# Nanobody mutations at an interface with DNA topoisomerase IV

The target was DNA topoisomerase IV from Bacteroidota.

Target sequence: MKKLLILPLLLLLASCYNQERNCKDFKTGKFTFTQVIDSVQKTSTFERSENLQIETFEGKTDTASVRWVNDCECVLQKLNPKNMQEKKSISMRIVTTKKNTYTFEYSYVGEAKKEKGTVTKID

Starting nanobody, numbered sequentially rather than by an antibody scheme: EVQLVESGGGLVQPGGSLTLSCAASGFIVSTRIMAWYRQAPGKKRELVAFITEDGDIDYMDSVKGRFTISRDNAKNSVYLQMNSLRAEDTAVYYCAAYDSEISGWSWGQGTLVTVSS

Here is the predicted structure of the unmutated complex.
Amino acid sequence: MKKLLILPLLLLLASCYNQERNCKDFKTGKFTFTQVIDSVQKTSTFERSENLQIETFEGKTDTASVRWVNDCECVLQKLNPKNMQEKKSISMRIVTTKKNTYTFEYSYVGEAKKEKGTVTKID
Amino acid sequence: EVQLVESGGGLVQPGGSLTLSCAASGFIVSTRIMAWYRQAPGKKRELVAFITEDGDIDYMDSVKGRFTISRDNAKNSVYLQMNSLRAEDTAVYYCAAYDSEISGWSWGQGTLVTVSS
Repeated sequence: MKKLLILPLLLLLASCYNQERNCKDFKTGKFTFTQVIDSVQKTSTFERSENLQIETFEGKTDTASVRWVNDCECVLQKLNPKNMQEKKSISMRIVTTKKNTYTFEYSYVGEAKKEKGTVTKID
Repeated sequence: EVQLVESGGGLVQPGGSLTLSCAASGFIVSTRIMAWYRQAPGKKRELVAFITEDGDIDYMDSVKGRFTISRDNAKNSVYLQMNSLRAEDTAVYYCAAYDSEISGWSWGQGTLVTVSS
């Protein structure tokens, strides 16, 4: 019983220990993001520069300002919001990195619901 | 064919000013995100300033208050006014236009800015 409790704790520590170091590699570049919408896998491409992110999906572009608050967290603000909800800032945090991929959490500032995803850097 | 031609680079003393110009052809500058990038020797190319189709503007932190991007639709041109220049502003400056068909930028050939005593 005590050995089983120690084993889960060690696995948790190993997981946390693997969540570091490479956030700076993902601050700029070209990326793809894949998500499942209505049981269909959808992929978008975006480019991030120091203070600008441009997402292209189905021939349309969305732009956002980017402000990094530390190496792994940034605030995004849509530059062309279509409604009051799109005027809300987005907090994004890189959770894990592995080779050319990262996982992230994002939420609208002031809202508790968090969304997760995985991004691949393609250059 | 999209073309971007930068001009206005040169040698200037610290504290001086330069105006960079970017003449565009093959598209209308107000229909794309336009940007100035720069690349110093041995460094990665970095975004300096941008202007969106809707006229939203922002700058990298180190140039805010010193640099101004502007767009002249009648001349199909974009400008970068650089004031209070510093040695660290020394770089090749590139005009860029975002192209959604390639999900990337079209680039000019660049213009060299040297800030030196």

All structures and binding changes described here were predicted by a computational model, not measured.

## Aromatic residues facing target Leu52 and Ile54

The first step was F50L, in the nanobody's CDR2, and it ranked lower than the starting design. Phe50 had rested against target Leu52 and Leu79, whereas the leucine variant could not be placed reliably on the target. Leucine is also hydrophobic, so the size or flat shape of the ring probably mattered. The starting design remained the template, the best design so far and the basis for the next mutation.

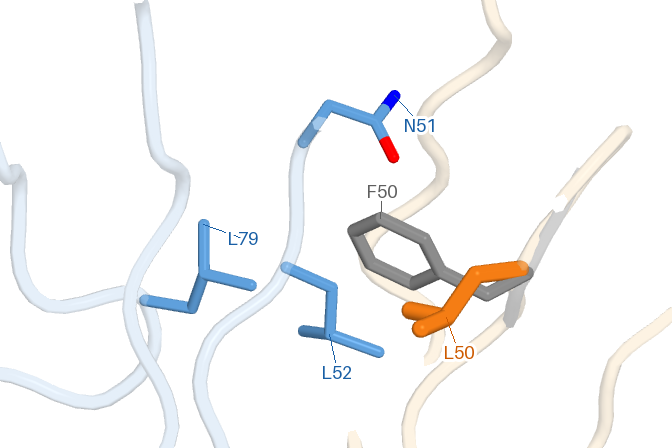
F50L laid onto the template's pose, with the old side chain in gray, the new one in orange, and target Asn51, Leu52 and Leu79 in blue. Here and below, any dashes link polar atoms that lie close in one sampled model; only those that persist from model to model count as bonds in the text.

With W105H, in CDR3, the modelled interface deteriorated sharply. Trp105 had done two jobs, donating a hydrogen bond to target Glu47 and covering target Leu52 and Ile54. Histidine can also donate a hydrogen bond, but its smaller, more polar ring probably could not replace the packing. No convincing complex emerged, and the template kept Trp105.

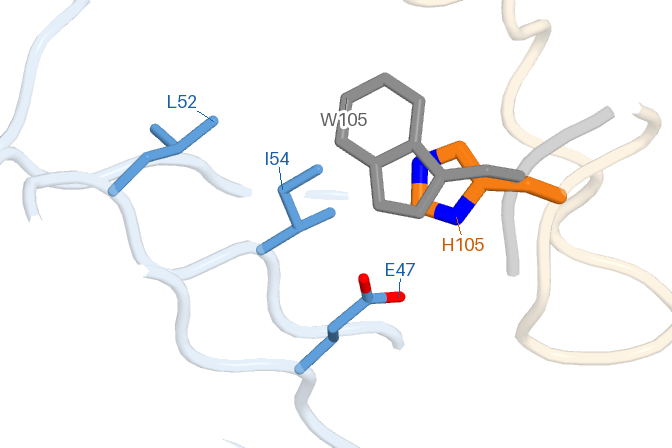
W105H beside target Glu47, Leu52 and Ile54.

Y98N, also in CDR3, greatly decreased predicted affinity. The ring of Tyr98 had lain against target Ile54, and with asparagine the binding arrangement became uncertain. A short polar amide is likely a poor partner for the branched hydrocarbon of isoleucine.

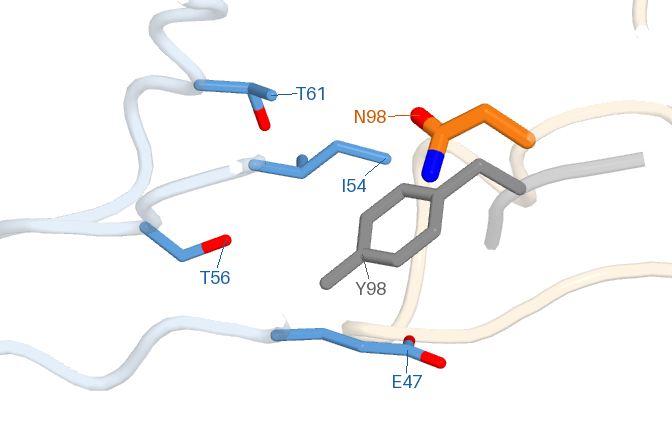
Y98N with target Glu47, Ile54, Thr56 and Thr61.

## CDR2 and the target loops around Asn51 and Leu79

The CDR2 mutation E53L was predicted to be neutral. Neither Glu53 nor the leucine replacing it made a persistent contact with the target, which may explain why exchanging a charge for a hydrophobic group mattered so little. The mutation was not carried forward.

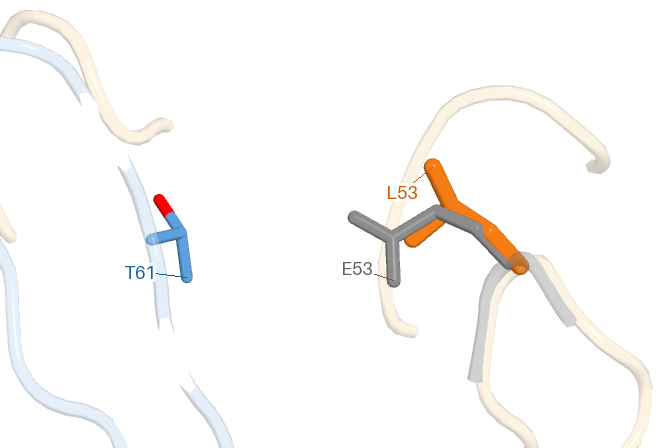
E53L shown with target Thr61.

The next step, F50S, made the modelled interaction much weaker. Serine removed the ring that had covered target Leu52 and Leu79, and the model found no dependable fit. Taken with the milder loss from leucine, this suggested that binder position 50 needed hydrophobic bulk, which leucine supplied in part and serine hardly at all.

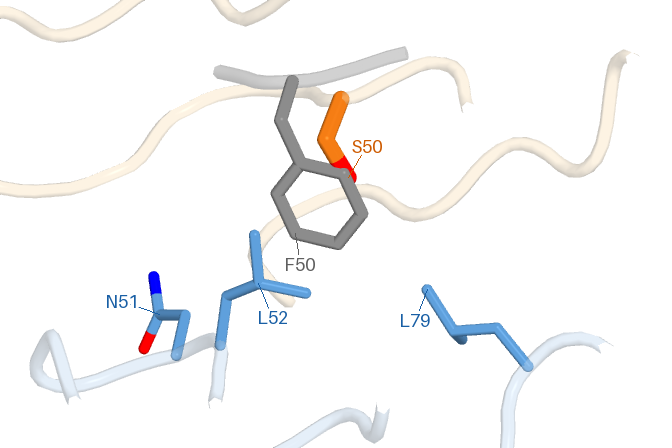
F50S near target Asn51, Leu52 and Leu79.

Y59A, at the end of CDR2, left the ranking essentially unchanged. Tyr59 had hydrogen-bonded to target Asn51 through its backbone, and alanine preserved that bond. Elsewhere, binder Tyr37 lost its hydrogen bond to target Ser49, binder Asp56 lost contact with target Leu79, and binder Asp61 replaced Glu46 as the like charge near target Glu50. These shifts apparently had little net cost, and the template stayed as it was.

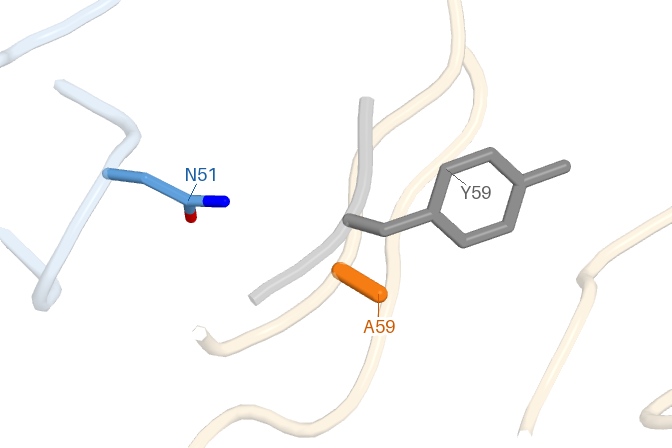
Y59A next to target Asn51.

Predicted affinity also held steady with D56G, in CDR2. Asp56 had leaned on target Leu79, while glycine made no lasting contact. A charged carboxylate probably gained little from touching a leucine, so little was lost with it. Glycine was not adopted.

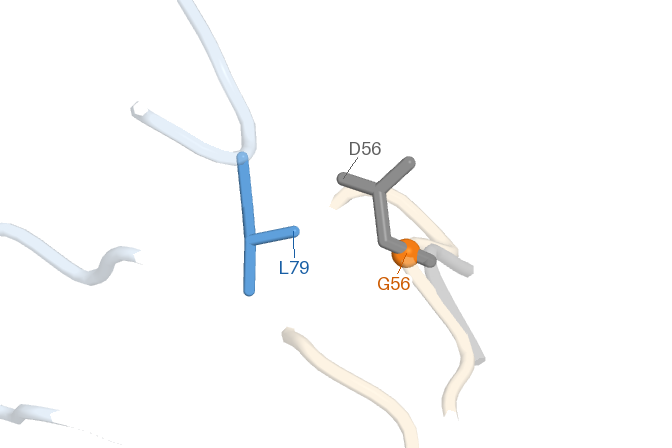
D56G beside target Leu79.

At the same position, D56N improved the modelled interface. Asn56 kept the packing against target Leu79 and added a hydrogen bond to its backbone. Binder Asp54 also gained a hydrogen bond to target Asn80, and binder Lys64 no longer sat close to the like charge of target Arg67. Asparagine is about the size of aspartate, but its amide can donate hydrogen bonds. Since removing the charge with glycine had not helped, that ability was the likelier explanation. This variant became the template.

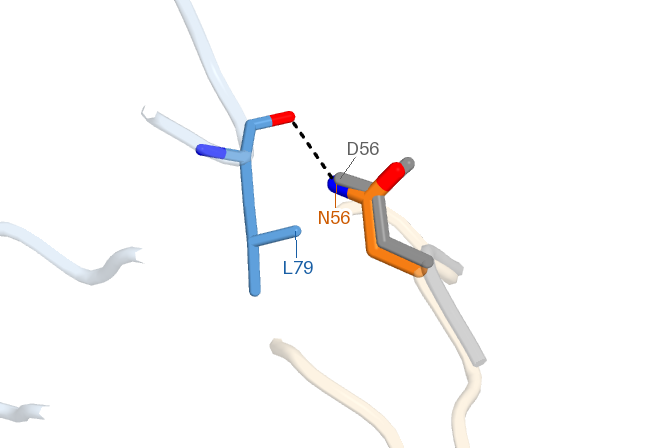
D56N beside target Leu79.

## The CDR loops across the target's strands

One step combined T52W in CDR2 with Y98F and S103E in CDR3, and it ranked far lower than the template. Beforehand, Thr52 had only grazed target Thr63 and Leu79, Tyr98 had contacted target Ile54, and the backbone of Ser103 had bonded to target Lys30. The variant added bulk, removed the tyrosine hydroxyl and introduced a charge all at once. It gave no trustworthy structure, and no single mutation could be blamed.

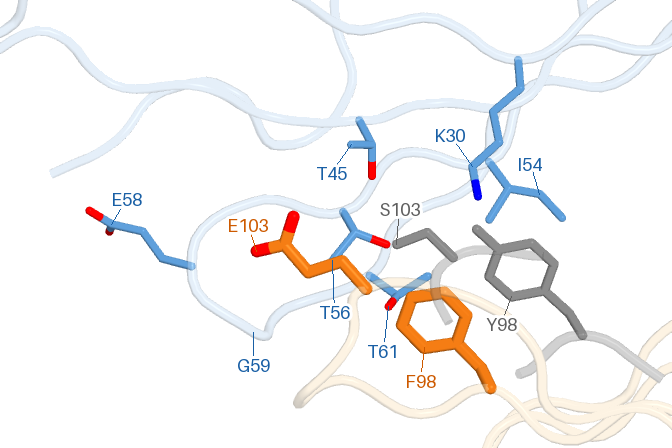
S103E and Y98F with target residues including Lys30, Ile54, Thr56 and Glu58.

Together, F50Y, Y98R and I102F were predicted to be strongly deleterious. Phe50 had packed against target Leu52 and Leu79 and Tyr98 against target Ile54, while Ile102 in CDR3 had just brushed target Lys30. Bringing a hydroxyl and a positive charge to hydrophobic contacts may have been costly, but the variant's placement was unresolved and the three effects could not be separated.

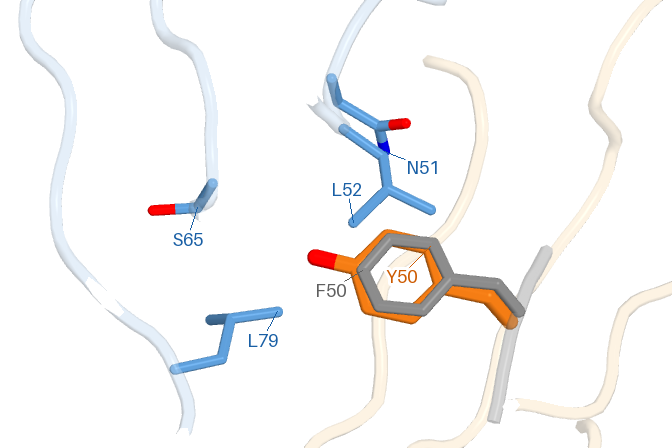
F50Y among target Asn51, Leu52, Ser65 and Leu79.

I33Y, D54Y and I102D altered all three CDRs, and the modelled interaction became far weaker. In the template, Ile33 of CDR1 sat against target Ile54 and Thr63, Asp54 hydrogen-bonded to target Asn80, and Ile102 lightly touched target Lys30. The model could not settle on a bound arrangement, leaving open which mutation did the harm.

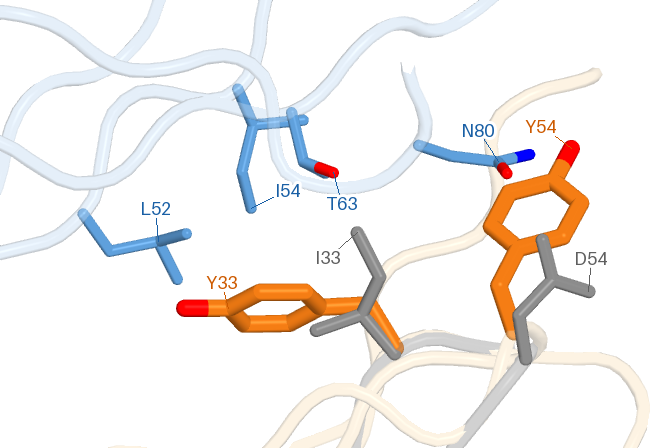
I33Y and D54Y laid onto the template's pose, with target Leu52, Ile54, Thr63 and Asn80.

Predicted affinity decreased steeply with the single mutation Y98D. The ring that had met target Ile54 was gone, and no reliable complex was found. Burying a carboxylate against a hydrocarbon is unfavorable, but neutral asparagine had also fared badly, so losing the large ring was the more plausible shared cause.

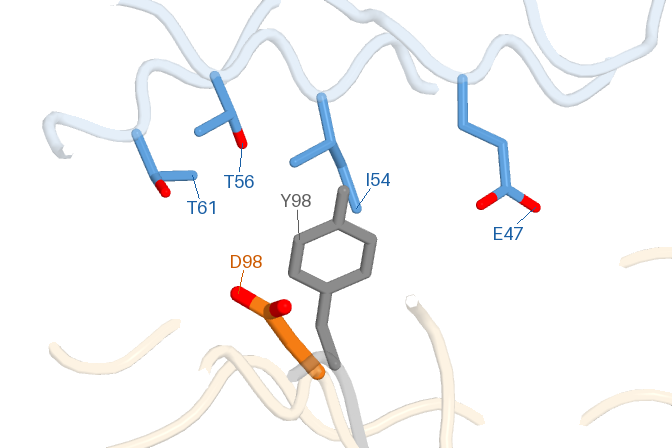
Y98D laid onto the template's pose, with target Glu47, Ile54, Thr56 and Thr61.

On its own, I33Y ranked far below the template. Ile33 had fitted against target Ile54 and Thr63, whereas the tyrosine variant had no well-defined position on the target. The longer, rigid side chain may have been too large for that space. This mutation could have accounted for the earlier triple's loss, although that did not show D54Y or I102D to be harmless.

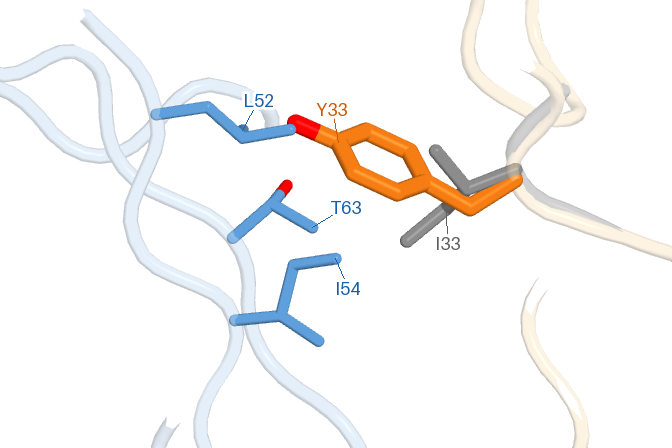
I33Y laid onto the template's pose, with target Leu52, Ile54 and Thr63.

## CDR3 near target Glu47, Thr56 and Gly59

S100G, in CDR3, weakened the modelled interaction. Ser100 had made only glancing contact with target Thr56 and Thr61, and glycine made none that persisted. Binder Glu101 came to rest on target Thr56, but binder Ser103 lost its backbone hydrogen bond to target Lys30, and binder Lys64 again approached target Arg67. Glycine allows a backbone more freedom, so it may have loosened the loop. The template still carried only D56N.

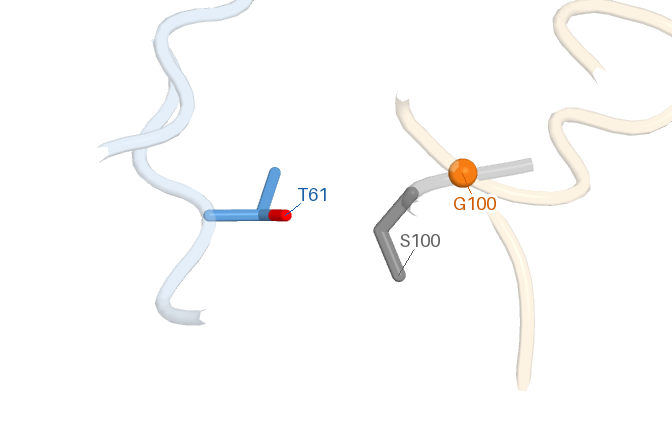
S100G shown with target Thr61.

Y98W increased predicted affinity. Where Tyr98 had packed against target Ile54, Trp98 reached both Ile54 and Glu47. Its larger double ring presumably covered more of the target's strands, a reading consistent with the heavy losses from small polar residues at this position. Trp98 joined Asn56 in the template.

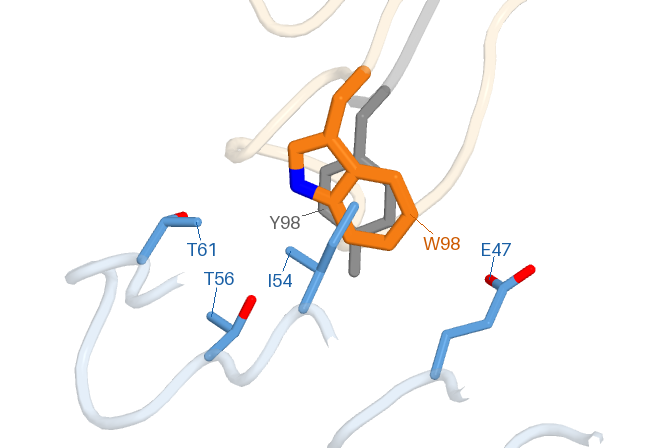
Y98W with target Glu47, Ile54, Thr56 and Thr61.

S100M ranked about level with this template. Methionine packed against target Gly59 and Lys60, whereas serine had only skimmed target Thr56 and Thr61. The contacts did not explain why the added packing brought no benefit, and Ser100 was retained.

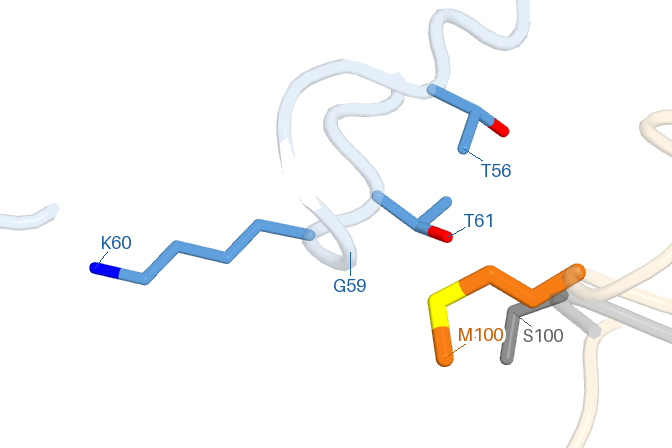
S100M near target Thr56, Gly59, Lys60 and Thr61.

## Contacts with target Asn80 and Lys30

The modelled interface improved when D54E in CDR2 was combined with S100T and S103A in CDR3. Asp54 had by then been in only marginal contact with target Asn80, and the longer Glu54 both hydrogen-bonded to it and packed against it. Thr100, one methyl group larger than serine, rested on target Gly59. Ser103 had been hydrogen-bonded to target Thr56 in this template, while Ala103 packed against that threonine and made a backbone hydrogen bond to target Lys30. Any of these closer fits could have contributed, and none was tested alone. All three mutations entered the template.

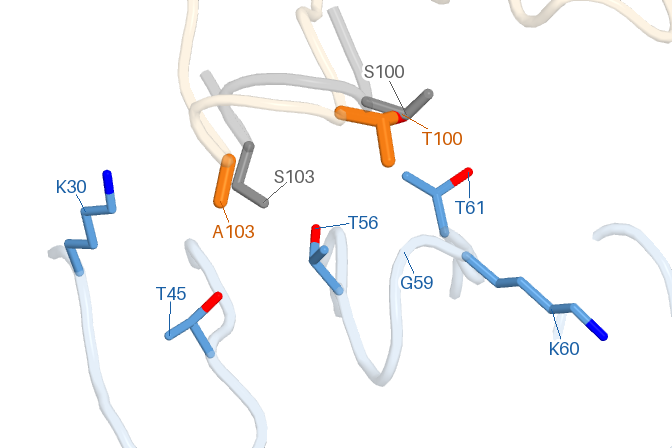
S103A and S100T with target residues including Lys30, Thr56, Gly59 and Thr61.

N56L, in CDR2, was predicted to be deleterious. Asn56 had been touching target Leu79, with its hydrogen bond now going to target Asn80. Leucine kept the Leu79 contact but could not form that bond, and binder Glu54 also lost its packing against Asn80. Alongside the aspartate and glycine results, this suggested that the amide's hydrogen bonding mattered more here than hydrophobicity. The template kept Asn56.

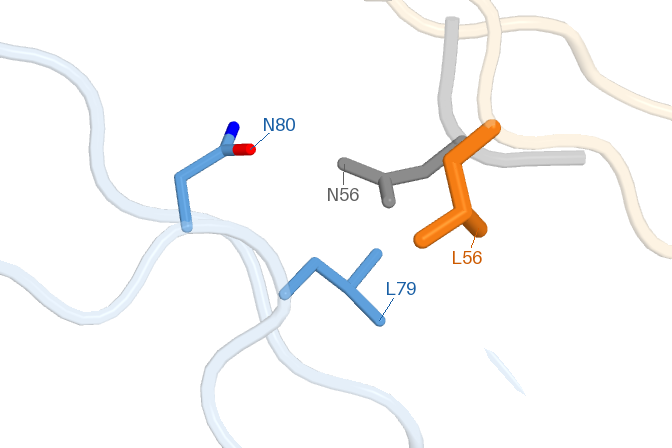
N56L beside target Leu79 and Asn80.

## The whole interface

The best design carried D54E, D56N, Y98W, S100T and S103A. It ranked far higher than the start, and its interface was predicted with confidence.

Final nanobody: EVQLVESGGGLVQPGGSLTLSCAASGFIVSTRIMAWYRQAPGKKRELVAFITEEGNIDYMDSVKGRFTISRDNAKNSVYLQMNSLRAEDTAVYYCAAWDTEIAGWSWGQGTLVTVSS

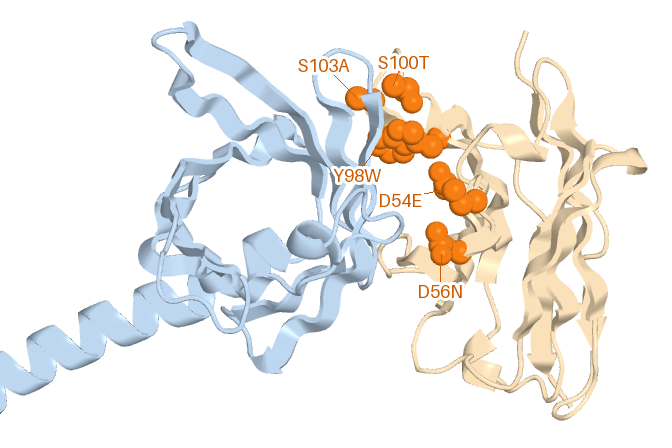
The final complex, with the target in pale blue, the nanobody in pale orange, and the side chains that differ from the start as orange spheres.

The predictions favored a binder that covered the hydrophobic surface of target Leu52, Ile54 and Leu79 with well-fitted side chains. That meant isoleucine at binder position 33, phenylalanine at 50, and tryptophans at 98 and 105, both of which also reached target Glu47. Framework Leu47 added packing against target Ser49 and Leu52, though it was never varied.

Around this core, the predictions favored a hydrogen-bonding amide at binder position 56 and, as a group, Glu54, Thr100 and Ala103, which met target Asn80, Gly59, Thr56 and Lys30. Binder positions 53 and 59 each tolerated the one replacement tried, probably because the first made no stable contact and the second bonded through its backbone.

The predictions argued against smaller or more polar replacements for the rings at binder positions 50, 98 and 105, and against a bulky tyrosine at 33. They also disfavored glycine at 100 and a leucine in place of the amide at 56.